# Editing a nanobody against the thioesterase THEM4

The surface covered by this nanobody is mostly beta strand, with an adjoining loop and a small patch of helix. It belongs to the acyl-coenzyme A thioesterase THEM4 from Desulfuromonadaceae.

Target sequence: MTNEGLTGVEADGQCFVCGRLNERGLQAVFQVDRDRQQSSCRIALPDGFQGWSDMVHGGILSTLLDEACIYACRSVGEQFVTAELTVKFRKPVHIGDEMEIVGDLLEQRKRLFKARAQIMVGGVVHAEATAKVFALDEKG

Starting nanobody: EVQLVESGGGLVQTGDSLRLSCAASGSIPRNPSIAWFRQAPGKQRELVARVFRDGSLYYADFAKVRFTISRDTAKQTVYLQMSSLRPEDTAVYYCAVKQEWEWYWGQGTQVTVSS

Here is the predicted structure of the unmutated complex.
Amino acid sequence: MTNEGLTGVEADGQCFVCGRLNERGLQAVFQVDRDRQQSSCRIALPDGFQGWSDMVHGGILSTLLDEACIYACRSVGEQFVTAELTVKFRKPVHIGDEMEIVGDLLEQRKRLFKARAQIMVGGVVHAEATAKVFALDEKG
Amino acid sequence: EVQLVESGGGLVQTGDSLRLSCAASGSIPRNPSIAWFRQAPGKQRELVARVFRDGSLYYADFAKVRFTISRDTAKQTVYLQMSSLRPEDTAVYYCAVKQEWEWYWGQGTQVTVSS
């Protein structure tokens, strides 16, 4: 990605995770708490998102964790891109499980941000991530 | 158990400066993220400024020009220097520390700015 490719991005409603217009996506709804600098989402996934039988694919969980990190950063800015995502899978998430997903802003140094996220089922952490995120706007 | 004690509040005139202090003690991690929040009467509590664990800083838009947050890591003390105070800055100012996924609050110190 070049600086000119990073000077701006455009939302078209087709994000796989939160896009309202993407019928093939998760259509997750994230809340942003600007004062706590956190993001949250509750979602359960139907059949079709499994890796192994009855288990949500780890890649799908990774998209939710990535999105939670991005939305946590949106507590302080508008446009962000993920540069690095590190995911740890602790316990399986099953199709139909009610996931509580939380993102948290950890660091803000000019255009470089660090965030973390976790997915909980029944109050127990099943997956978690840390991310390095770049701000594309200069308002930071 | 973490303990936060705010000090430095009081009654001041429009245009004055005031320095708030937050002393942190107890079972706290090294270099925790600490922030100042404020709550005006009848309003929701709002974030004013934050010092992240790595020392980086965040300021709310209303605070960027007039307020400065700083940290003395040796004393585990965080300061909020407020200048050019206005009546709308009247609020209870809370120090808060981030532990895991939650903010933990001090008792607050009242700042009143008369016109």

Residues are numbered sequentially along each chain, without an antibody numbering scheme. All structures and binding changes described here were computed, and none was measured. Each variant was compared with the parent sequence, meaning the best nanobody at that point.

## 1. E102G

E102G, in CDR3, made predicted affinity far lower. The binder's Glu102 had only grazed target Arg36, yet with glycine the model could not place the nanobody reliably. So light a contact hardly explains the loss, though glycine may have loosened the loop.

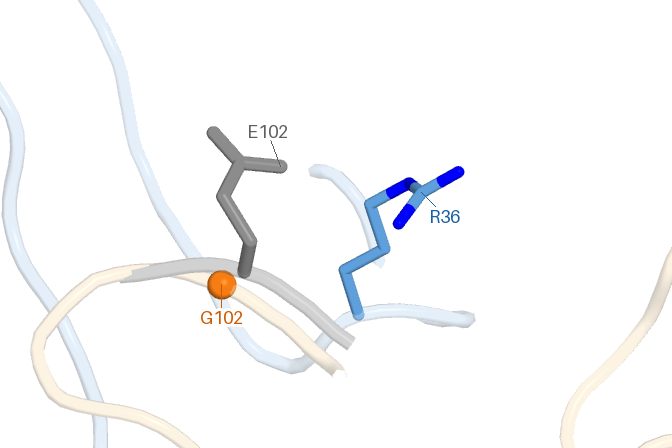
E102G beside target Arg36, with the old side chain gray, the new one orange and target residues blue. Dashes in these pictures mark polar contacts in a single prediction; a bond that most other predictions lack is treated as absent in the text.

## 2. Y58L

The CDR2 edit Y58L was far inferior by the score. The binder's Tyr58 had rested against Val76 on the target helix, and the leucine variant had no dependable binding position. Leucine is hydrophobic too, so the ring's reach or flat shape probably mattered.

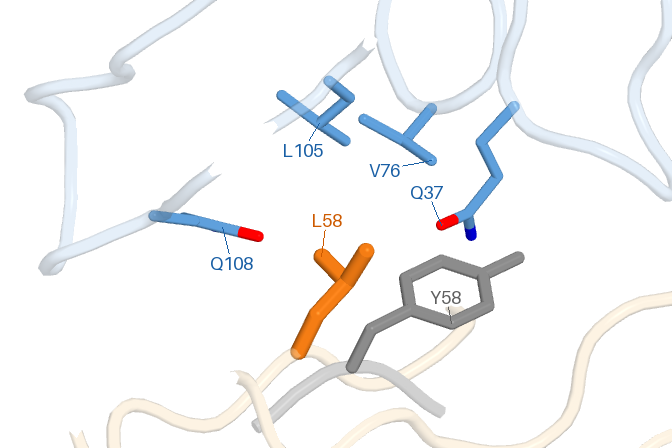
Y58L with target Gln37, Val76, Leu105 and Gln108.

## 3. W103F

W103F, in CDR3, was predicted to boost binding and entered the parent sequence. The binder's Trp103 had lain against target Arg36 and hydrogen-bonded to its backbone. Phenylalanine kept the packing without the bond, which was evidently dispensable. The contacts alone do not explain the gain.

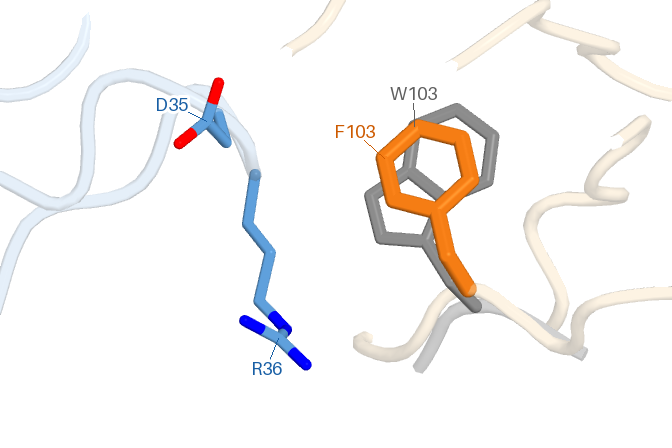
W103F with target Asp35 and Arg36.

## 4. F52W

With F52W in CDR2, the nanobody was expected to be a much weaker binder. Its Phe52 had lain across target Leu105, Leu106 and Glu107, whereas tryptophan left the docking uncertain. The larger ring may not have fitted against this strand.

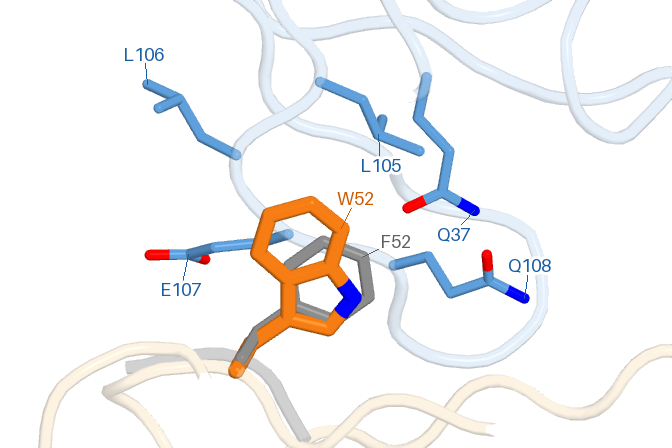
F52W, overlaid on the earlier pose, with target Leu105 through Gln108.

## 5. F103L

Predicted affinity was much lower after F103L. The binder's Phe103 had pressed against target Arg36, and no reliable complex emerged with leucine. Aromatic faces stack well on arginine, which may be why tryptophan and phenylalanine both served better than a branched aliphatic chain.

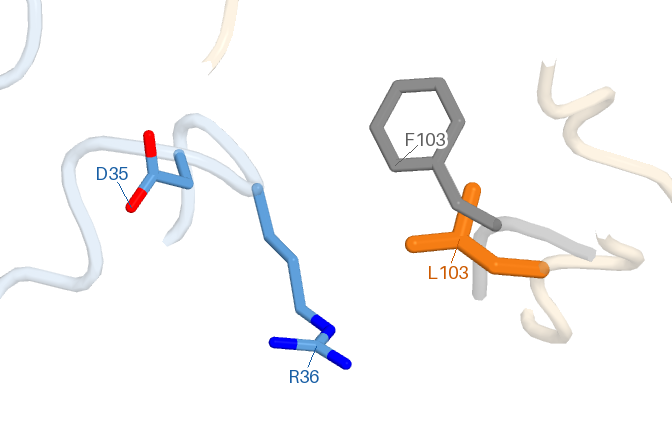
F103L, superimposed on the earlier pose, near target Asp35 and Arg36.

## 6. D54G

The CDR2 edit D54G was superior by the score and was carried forward. The binder's Asp54 had formed a salt bridge with target Arg109, but sat against the like-charged Glu107. Glycine gave up the bridge, kept a backbone hydrogen bond to Arg109 and added one to Glu107. Binder Ser56 also gained a hydrogen bond to Glu107. Removing the repulsion and the bulk probably let the loop settle against the target.

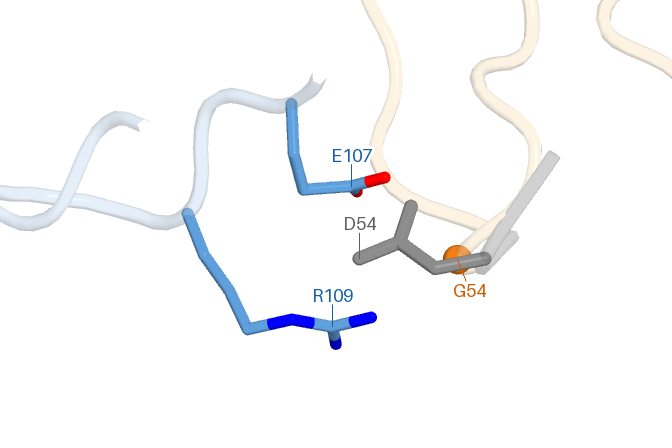
D54G with target Glu107 and Arg109.

## 7. K98G

K98G, in CDR3, was predicted to diminish binding sharply. The binder's Lys98 had made a salt bridge with target Asp104 while lying near the positive Arg116. With glycine, the model found no convincing arrangement, suggesting that the bridge outweighed the nearby repulsion.

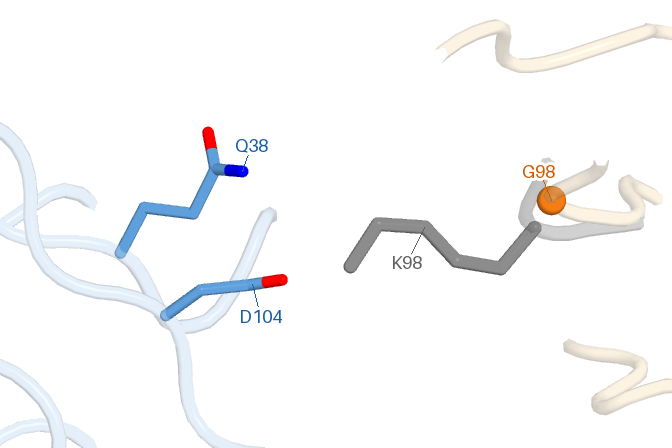
K98G, placed on the earlier pose, with target Gln38 and Asp104.

## 8. K98Q

The K98Q variant was far inferior by the score. Glutamine still reached target Asp104, but offered a neutral hydrogen bond in place of the salt bridge. Polar contact alone was apparently a poor substitute for positive charge.

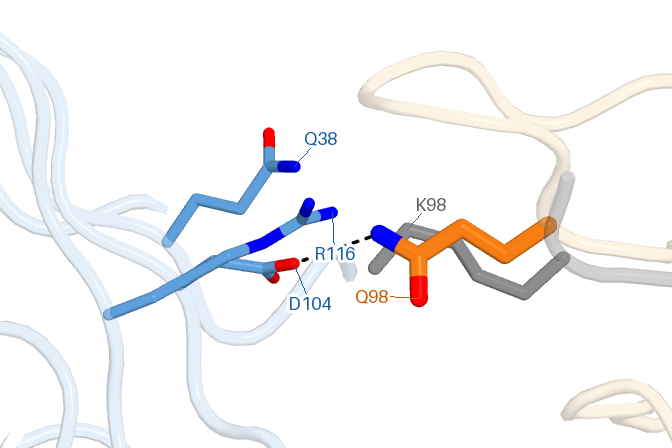
K98Q with target Gln38, Asp104 and Arg116.

## 9. K98D

K98D gave a far lower predicted affinity. The lysine's bridge to target Asp104 was gone, and the binding position became uncertain. An acid might have suited target Arg116, but it would also repel Asp104. All three replacements pointed to a need for positive charge here.

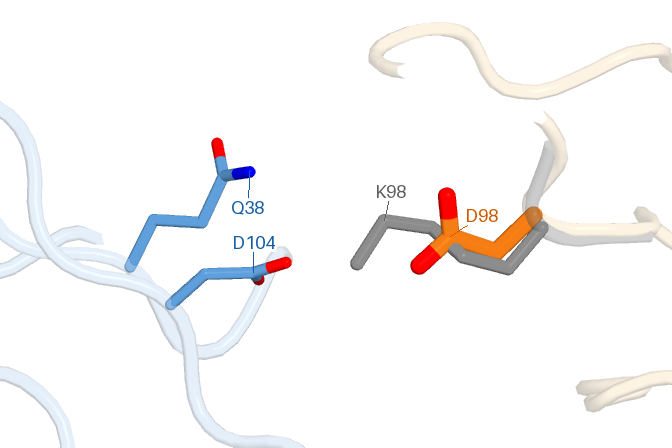
K98D, overlaid on the earlier pose, near target Gln38 and Asp104.

## 10. F52W and R53T

Together, F52W and R53T were expected to make a much weaker binder. In the parent sequence, Phe52 covered target Leu105 through Gln108 and Arg53 only brushed Glu107. The variant could not be docked with confidence. F52W had done the same alone, so this result said little about threonine.

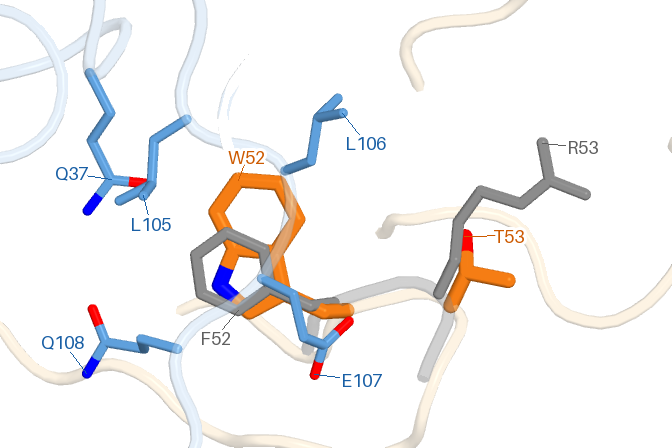
F52W and R53T, superimposed on the earlier pose, with target Leu105 through Gln108.

## 11. G55Y

The CDR2 edit G55Y was predicted to diminish binding greatly. The binder's Gly55 had made only glancing contact with target Glu107 and Arg109, and tyrosine left no trustworthy pose. Glycine permits backbone angles that other residues resist, so the loop's shape may have suffered.

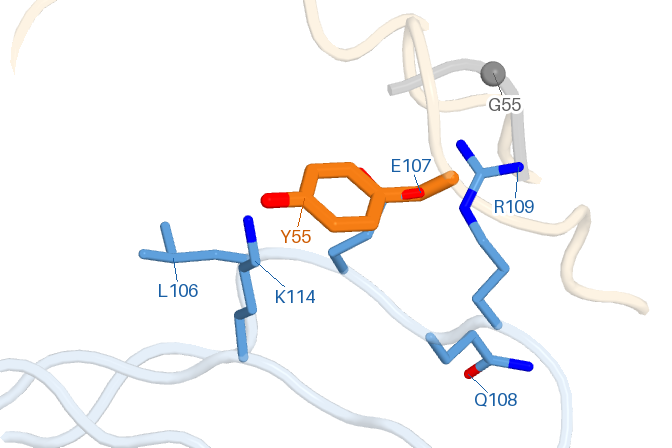
G55Y, placed on the earlier pose, with target Glu107, Arg109 and their neighbors.

## 12. G54L

Predicted affinity was lower with G54L, though the drop was less severe than the earlier ones. Leucine touched target Glu107 and kept the backbone hydrogen bond to it, but lost the one to Arg109. Since glycine beat both aspartate and leucine, small size or backbone freedom probably mattered as well as charge.

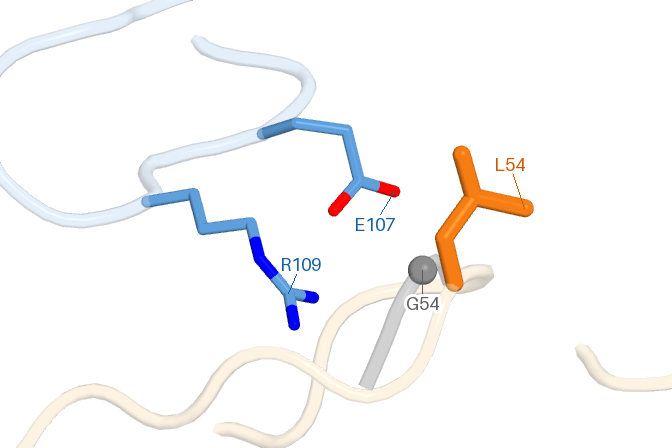
G54L with target Glu107 and Arg109.

## 13. R50L and G55R

Pairing R50L with G55R in CDR2 proved far inferior by the score. The binder's Arg50 had hydrogen-bonded to target Gln37, while Gly55 lay at the fringe of Glu107 and Arg109. The model gave no reliable placement for the variant. Losing the hydrogen bond, the glycine or both could have been responsible.

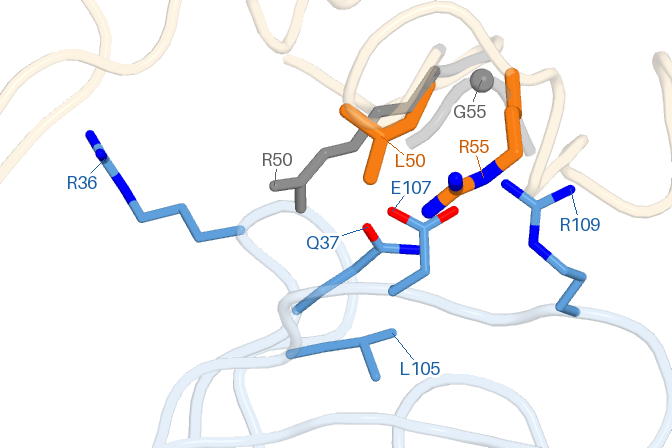
R50L and G55R, overlaid on the earlier pose, with target Gln37, Glu107 and Arg109.

## 14. S56A

S56A, also in CDR2, was expected to yield a far weaker binder. The binder's Ser56 had hydrogen-bonded to target Glu107 and the backbone of Gln108, whereas alanine merely rested against Gln108. Binder Gly54 also lost both of its backbone bonds, and Lys98 no longer lay close to target Arg116. One hydroxyl seems to have held a wider network in place.

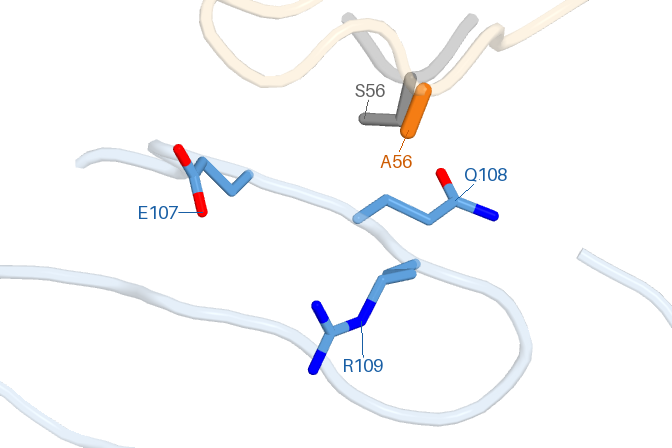
S56A with target Glu107, Gln108 and Arg109.

## 15. S56T and F103H

Combining S56T with F103H made predicted affinity much lower. Binder Ser56 had bonded to target Glu107 and Gln108, and Phe103 had covered Arg36, but the variant's pose was unresolved. Threonine adds a methyl that might crowd the network, and histidine offers a smaller, more polar ring. Neither edit was tested alone.

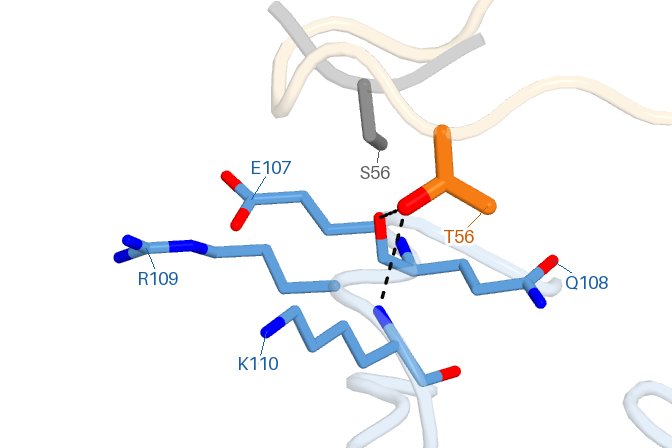
S56T with target Glu107 through Lys110.

## 16. Y58S

Y58S was predicted to diminish binding severely. The binder's Tyr58 had leaned on target Val76 and Gln108. Serine formed hydrogen bonds to Gln37 and Gln108 but lost the Val76 contact. As with leucine, the result suggested that the broad ring was hard to replace, even with new polar bonds.

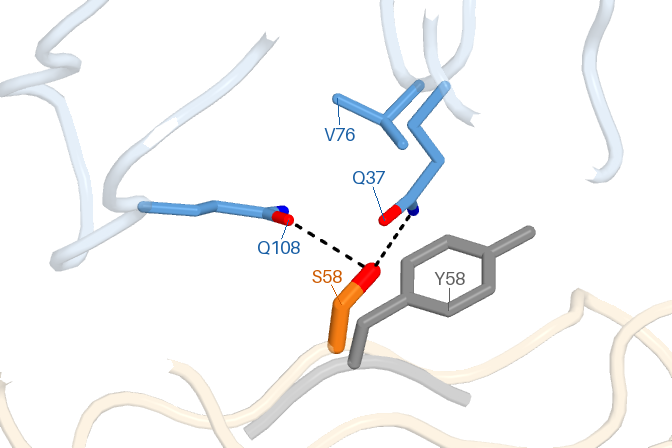
Y58S with target Gln37, Val76 and Gln108.

## 17. I34M and R53T

I34M in CDR1 and R53T in CDR2 together gave a higher predicted affinity, and both were kept. Binder position 34 made no consistent target contact before or after, and Thr53 skimmed target Glu107 just as arginine had. Elsewhere, binder Trp101 lost its contact with target Gly103. These contacts do not account for the gain, and neither edit can be credited alone.

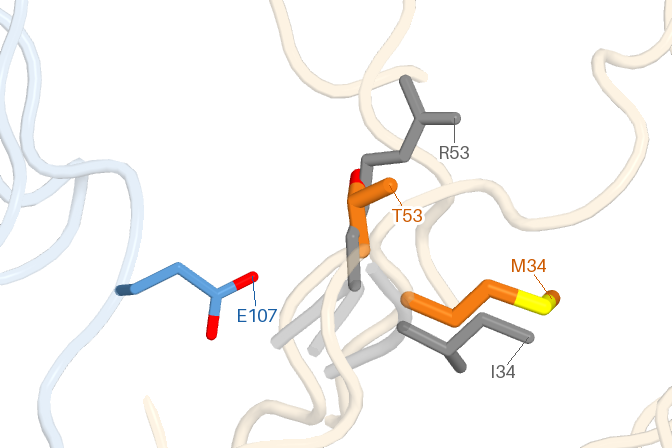
R53T and I34M, with target Glu107.

## The final design

The best design carried I34M, R53T, D54G and W103F. It was far superior to the starting nanobody by the score, and its interface was predicted with confidence.

Final nanobody: EVQLVESGGGLVQTGDSLRLSCAASGSIPRNPSMAWFRQAPGKQRELVARVFTGGSLYYADFAKVRFTISRDTAKQTVYLQMSSLRPEDTAVYYCAVKQEWEFYWGQGTQVTVSS

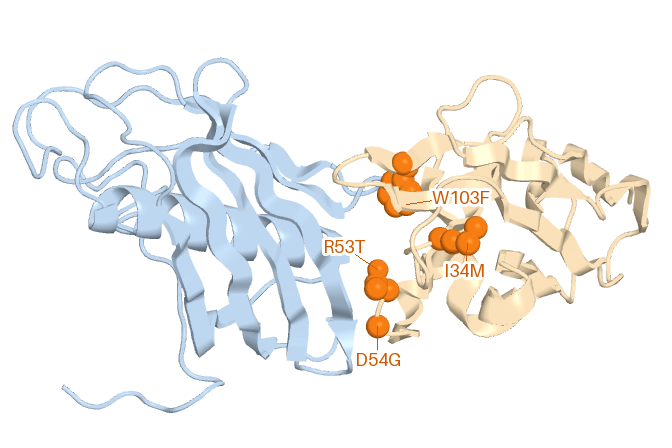
The final complex, with the target pale blue, the binder pale orange and side chains that differ from the start as orange spheres.

## What this target wants from a binder

Along target Leu105 through Arg109, the predictions favored a compact CDR2: a phenylalanine ring at binder position 52, glycines at 54 and 55, and a serine hydroxyl at 56. They also favored tyrosine at 58 against target Val76. In CDR3, they favored a positive side chain at 98 facing target Asp104, and phenylalanine at 103 against target Arg36. Binder Glu102, which formed a salt bridge with Arg36 in the final model, was preferred over glycine.

Other contacts persisted without being tested individually. Binder Phe37, Leu47 and Arg50 met target Asp35 and Gln37, and the backbone of Glu100 bonded to target Arg116. Binder Trp101 spread over target Val102, Asp104 and Arg116 through Gln118.

The predictions argued against an acid at binder position 54, extra bulk at 52, 54 or 55, and removing the hydroxyl at 56, the charge at 98 or the aromatic rings at 58 and 103.